Side-chain edits to a minibinder for inorganic diphosphatase

A tryptophan on a helix of inorganic diphosphatase marks one edge of the site considered here. Other aromatic residues lie near it, and beyond them is a polar region rich in aspartate. A 63-residue minibinder meets this surface mainly with its first helix. All structures and effects on binding are computed estimates that no experiment has tested.

Target sequence: MLRTWIGQSVKVVIDRPLGSQHTQHGFTYPVNYGYVPGVPAPDGEDLDAYVLGIDYPLHEFVGVCIAVIHRLDDKDDKLVLAKEGQNFTDEEILTLTAFQEQWFTPVLLRNSSTISAKSVKE

Starting binder: QSFKEIILRILKREKNKVMNILWKLDEKSPRNPEFKEIADMIMAEQFKIKDVLEKLIEKVENQ

Predicted starting complex, target first:
Amino acid sequence: MLRTWIGQSVKVVIDRPLGSQHTQHGFTYPVNYGYVPGVPAPDGEDLDAYVLGIDYPLHEFVGVCIAVIHRLDDKDDKLVLAKEGQNFTDEEILTLTAFQEQWFTPVLLRNSSTISAKSVKE
Amino acid sequence: QSFKEIILRILKREKNKVMNILWKLDEKSPRNPEFKEIADMIMAEQFKIKDVLEKLIEKVENQ
Repeated sequence: MLRTWIGQSVKVVIDRPLGSQHTQHGFTYPVNYGYVPGVPAPDGEDLDAYVLGIDYPLHEFVGVCIAVIHRLDDKDDKLVLAKEGQNFTDEEILTLTAFQEQWFTPVLLRNSSTISAKSVKE
Repeated sequence: QSFKEIILRILKREKNKVMNILWKLDEKSPRNPEFKEIADMIMAEQFKIKDVLEKLIEKVENQ
């Protein structure tokens, strides 16, 4: 169950460090991004994760899952991690992940509610 | 709904599909190195389509 991740300590491998760019067209990851090794998501790939609140590039991270992003349009789920004791509002989470999530149909899951992400288009 | 609005909606929907493909490939590519060459080839073509769609959207908006 996706919500069972919320509140747990999770270790992730970072394969898109903060500030990394797509080689040709300048897609930049404004947060550290990676995956939970050996834990498949519904799409059969390792479970992806955003790391919020760290302003330097990482290679790995251990943090607390504060939310889950569930994509309605491609069966892809992503954890949202932060340092223990660090808090983010729903709007902050959606804004910080919009660089990628704006092109999908994300739903933000918290312990007590499901929140539909607003489409963020520029 | 004007014809201009219809055309913009079509173009923006197609751009959204292109961006979806680009980000999906980029997020999965590090964990699937055996497909890197193919993924890079797909992304290169999708970037060309993105550029065309952006130019068309701008042209229609300026009508």

Each step makes one edit to the working design, the best binder so far. The first is S29→R, at a position on the first helix with no lasting target contact. The predicted verdict is essentially unchanged binding, and serine stays. The arginine finds only a like charge, the target's R16, while the binder's N16 loses its hydrogen bond to the backbone of target W103.

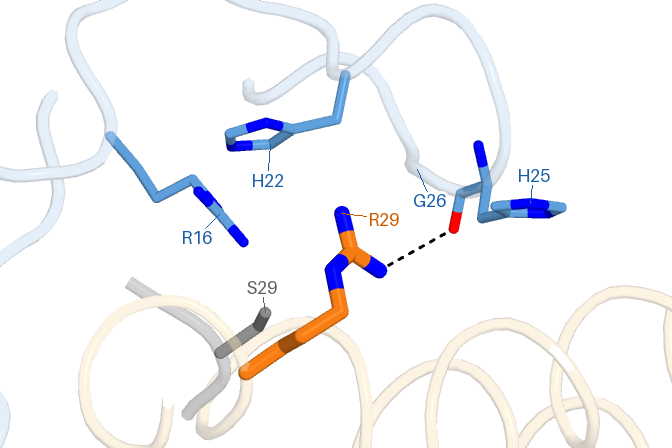
S29→R near target R16, H22 and H25, with the old side chain gray, the new one orange and target residues blue. In every panel, a dashed line is a polar contact in that particular model; the discussion ignores those that don't recur across predictions.

A39→S alters a second-helix residue that makes no steady contact with the target. Its modelled effect on binding is neutral. Serine makes none either, so its hydroxyl presumably has nothing to offer the interface.

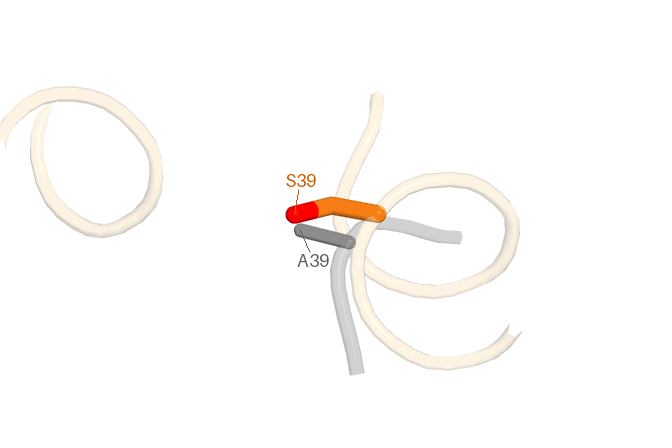
A39→S, with no target residue near enough to be drawn.

K28→R replaces a first-helix lysine that forms salt bridges with the target's D43, D48 and D76, rests against E45 and lies near K78. The predicted outcome is no appreciable change in affinity. Arginine keeps the same partners, suggesting that either positive side chain suits this acidic pocket.

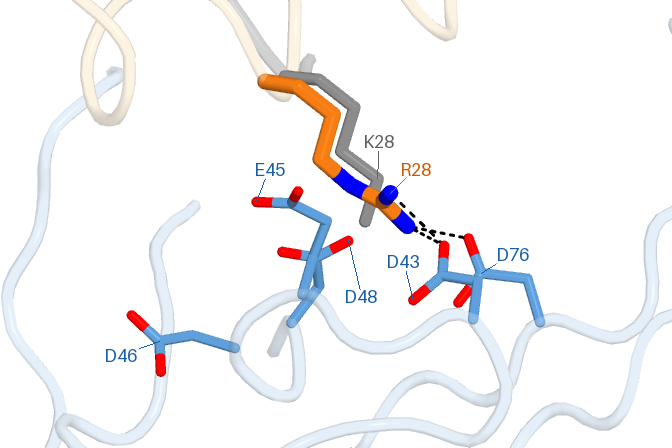
K28→R among target D43, E45, D46, D48 and D76.

M43→Q changes a second-helix methionine that lies against the target's H22. In this variant, binding is expected to be about as strong as in the working design. Glutamine only grazes H22, so the original contact probably contributes little.

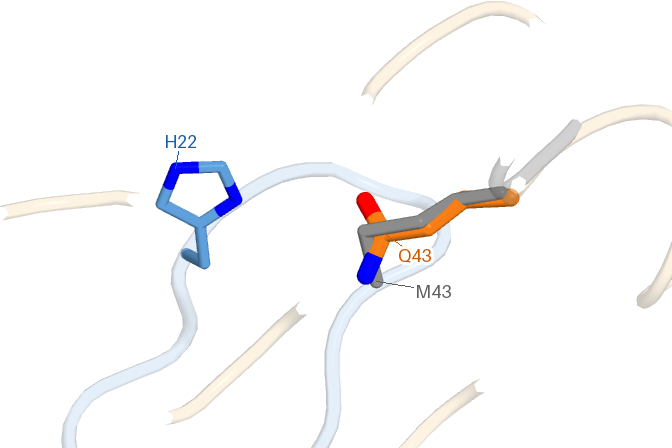
M43→Q beside target H22.

M43→F puts an aromatic ring in place of the same methionine next to target H22. The computed verdict is much the same binding. Phenylalanine settles against the target's H25 and F27 instead, apparently trading one peripheral contact for others of similar worth. Methionine is retained.

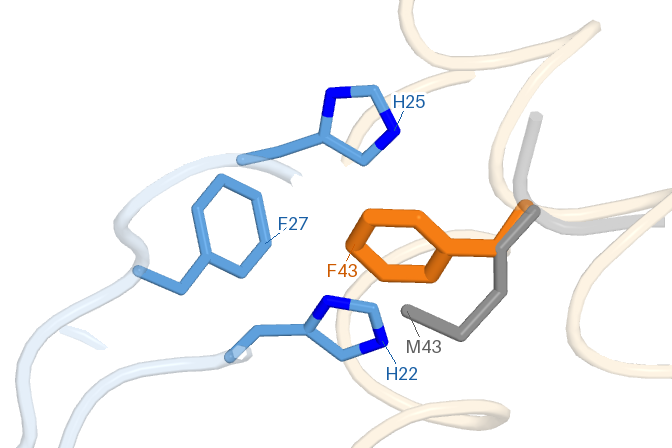
M43→F with target H22, H25 and F27.

E27→K reverses a charge on the first helix. The glutamate hydrogen-bonds to and packs against the target's Y33 and pairs with R71 and K78, but lies close to the acidic D48 and D76. The predicted effect on binding is neutral. Lysine bridges to those aspartates, but gives up Y33 and faces the like charge of K78, while the binder's K28 loses some salt bridges and gains another. With both charges present on the target, either sign may be a compromise.

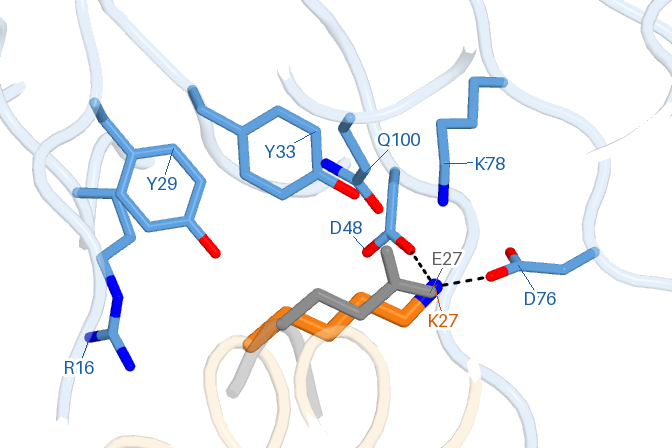
E27→K among target Y29, Y33, D48, D76, K78 and Q100.

D26→E lengthens a first-helix aspartate that holds the target's R16 by a salt bridge and a backbone hydrogen bond, packs against H22 and Y29, and hydrogen-bonds to Y29. The prediction is no real change in affinity. Glutamate preserves these contacts and adds a hydrogen bond to H22, but the binder's N16 and E27 each lose one, perhaps cancelling the benefit.

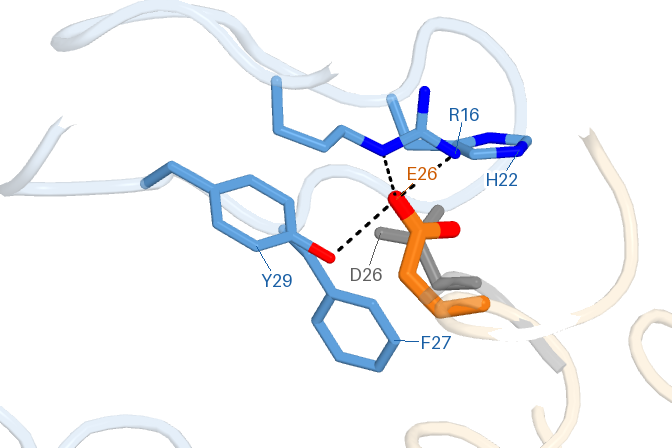
D26→E with target R16, H22, F27 and Y29.

N32→L falls in the loop after the first helix, where asparagine hydrogen-bonds to the target's E45. The variant is modelled to bind about as well as the working design. Leucine finds no stable partner, which implies that this hydrogen bond is dispensable.

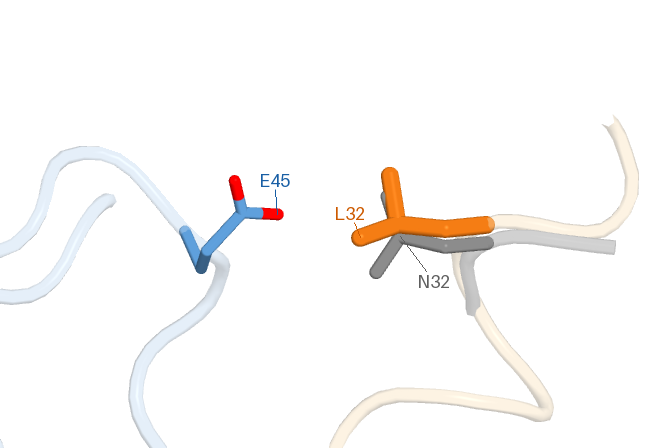
N32→L near target E45.

K24→N removes a first-helix charge that pairs with the target's D43, D74 and D76 and sits near R71. The predicted verdict is no clear change in binding. Asparagine keeps only a hydrogen bond to D74. Exposed salt bridges often yield little once the loss of bound water is paid for, which may explain the tolerance.

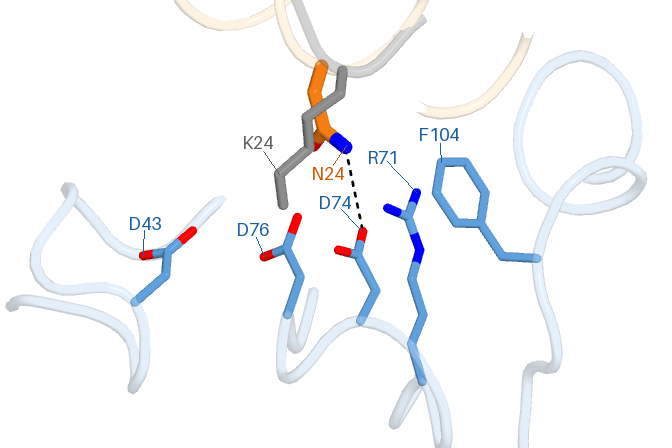
K24→N with target D43, R71, D74, D76 and F104.

F47→L trims a second-helix ring that rests on the target's H22, H25 and F27. The expected effect on binding is neutral. Leucine lies against Q24 and H25, so this edge seems not to require an aromatic partner.

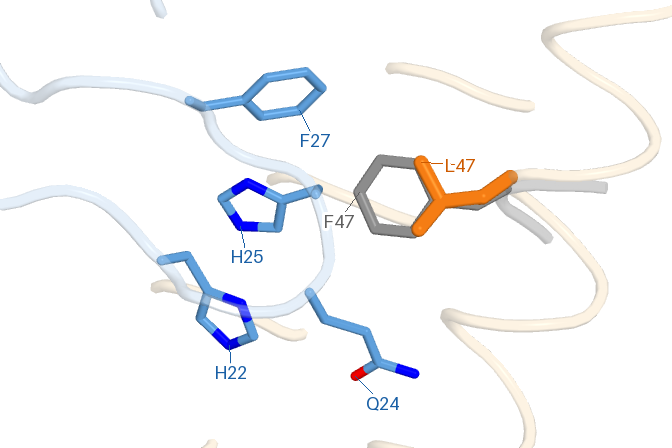
F47→L with target H22, Q24, H25 and F27.

K15→W replaces a first-helix lysine that just brushes the target's W103. The computed outcome is affinity at about the same level. The new ring does pack against W103, but extra nonpolar contact on this flank appears to be worth little.

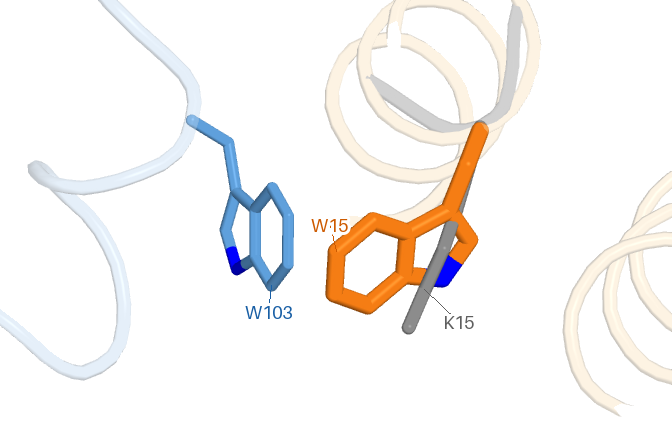
K15→W beside target W103.

W23→S strips away the first-helix ring that nestles among the target's F27, Y29, F99, Q100, W103 and F104. Binding in this variant is predicted to be roughly as strong as in the working design. Serine reaches only F27 and F104, and the binder's E27 exchanges its contacts with target Y33 for a backbone hydrogen bond to R16. The contacts do not explain why so much packing can be spared. The working design is still the starting sequence.

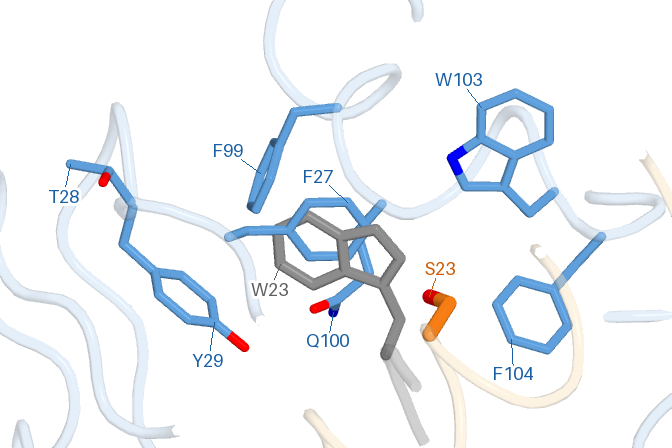
W23→S among target F27, Y29, F99, Q100, W103 and F104.

N20→Q adds a methylene group to a first-helix asparagine whose only contact is packing against the target's F104. The predicted verdict is improved binding, and Q20 enters the working design. Glutamine hydrogen-bonds to the target's D73 and the backbone of W103, and packs against both W103 and F104. The extra length probably brings the amide within reach of these polar partners, outweighing losses elsewhere such as the salt bridge from binder E27 to target R71.

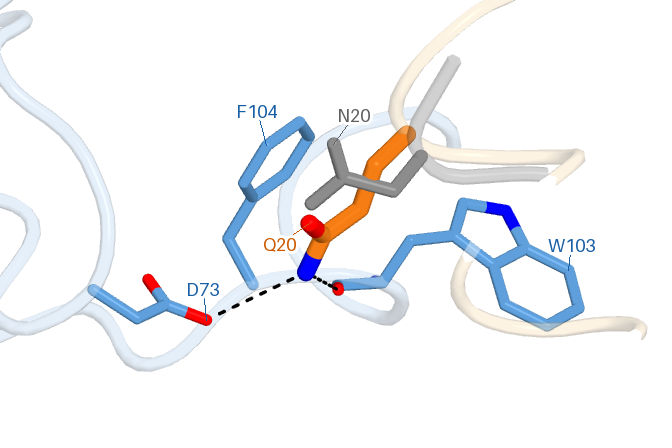
N20→Q with target D73, W103 and F104.

K28→R is now tried alongside Q20, where the lysine pairs with the target's D48 and D76. The modelled effect on binding is neutral, and lysine remains. Arginine pairs with D43 and D76, rests on E45 and approaches K78, again suggesting that the two bases are interchangeable here.

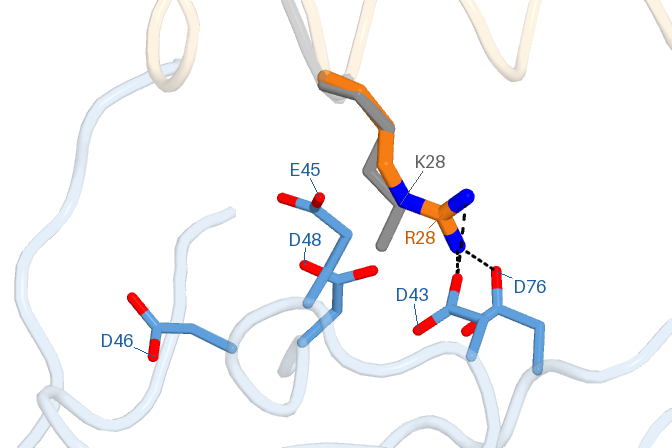
K28→R in the Q20 design, with target D43, E45, D46, D48 and D76.

E27→N replaces the glutamate that engages the target's Y33 and K78 while lying near D48 and D76. The predicted outcome is a gain of affinity, and N27 is carried forward. Asparagine still packs against Y33 and hydrogen-bonds to Y29, Y33, K78 and Q100. A neutral amide can both donate and accept hydrogen bonds, and it likely suits this mixed pocket because it avoids the repulsion met by glutamate and, in the earlier background, by lysine.

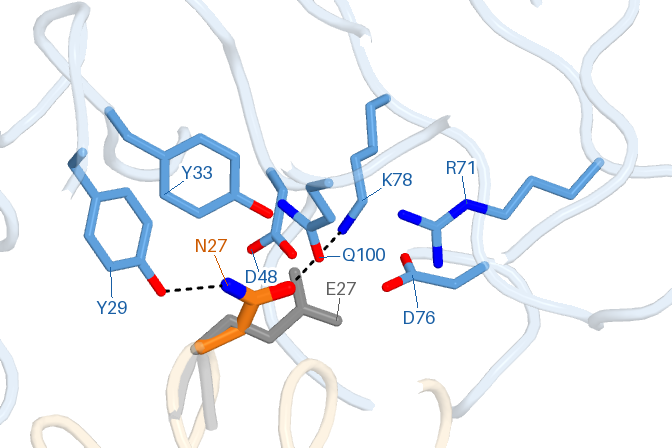
E27→N among target Y29, Y33, D48, D76, K78 and Q100.

M19→V shortens a first-helix methionine that spans the target's F27 and W103. The variant is expected to bind about as tightly as the working design, which keeps methionine. Valine touches only W103, so the reach to F27 seems inessential.

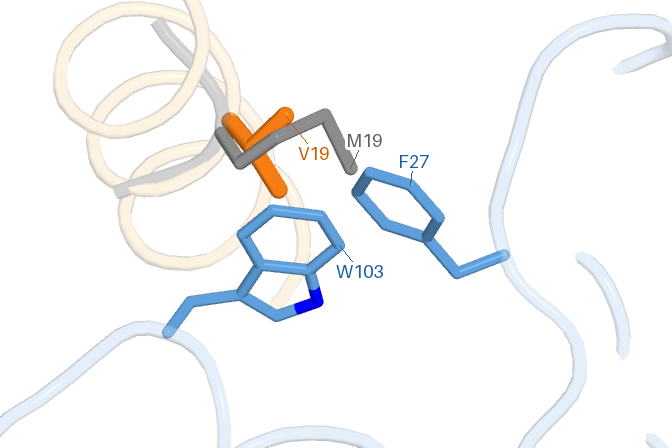
M19→V with target F27 and W103.

Q20→L substitutes a nonpolar side chain for the glutamine that hydrogen-bonds to the target's D73 and W103 backbone and packs against W103 and F104. The predicted verdict is greatly reduced binding, so glutamine stays. Leucine retains only F104, and renewed contacts from binder W23 to target F104 and binder K24 to target D76 do not compensate. The lost hydrogen bonds are the likely cause. Asparagine lacked them too, but leucine may carry the further cost of placing hydrocarbon beside polar groups.

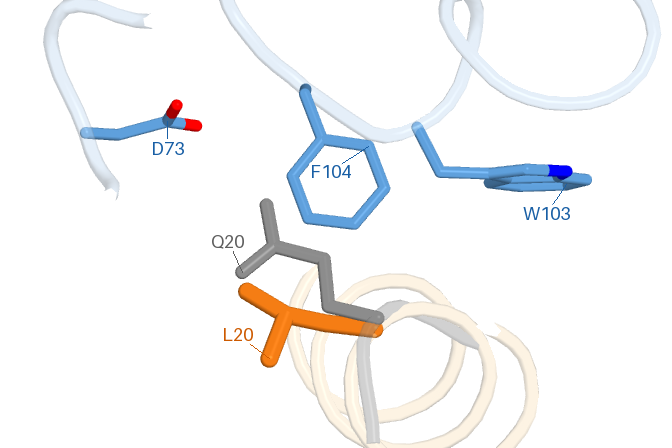
Q20→L with target D73, W103 and F104.

The best design overall combines N20→Q and E27→N. It is predicted to bind far better than the starting design, and its interface is modelled with confidence.

Final binder: QSFKEIILRILKREKNKVMQILWKLDNKSPRNPEFKEIADMIMAEQFKIKDVLEKLIEKVENQ

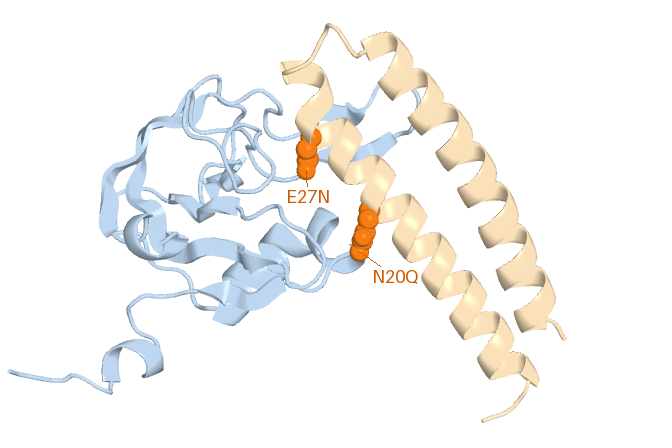
The final complex, with the target pale blue, the binder pale orange and the changed side chains as orange spheres.

For this target, the predictions favor well-placed neutral amides on the binder's first helix. Position 20 calls for glutamine, long enough to reach the target's D73 and W103 backbone while lying against W103 and F104. Position 27 calls for asparagine, which links the target's Y29, Y33, K78 and Q100 without adding charge.

Around these, the modelled interface uses an acid at binder position 26 against target R16, a base at 28 against the aspartates, and the untested R31 against target D15 and D48. The binder's M19, W23, M43 and F47 cover the target's aromatic residues, although each can be replaced singly with little predicted cost, as can K24 and N32. The predictions give no reason to add bulk at the margins, and they argue against a charge at position 27 and, most strongly, against a nonpolar side chain such as leucine at position 20.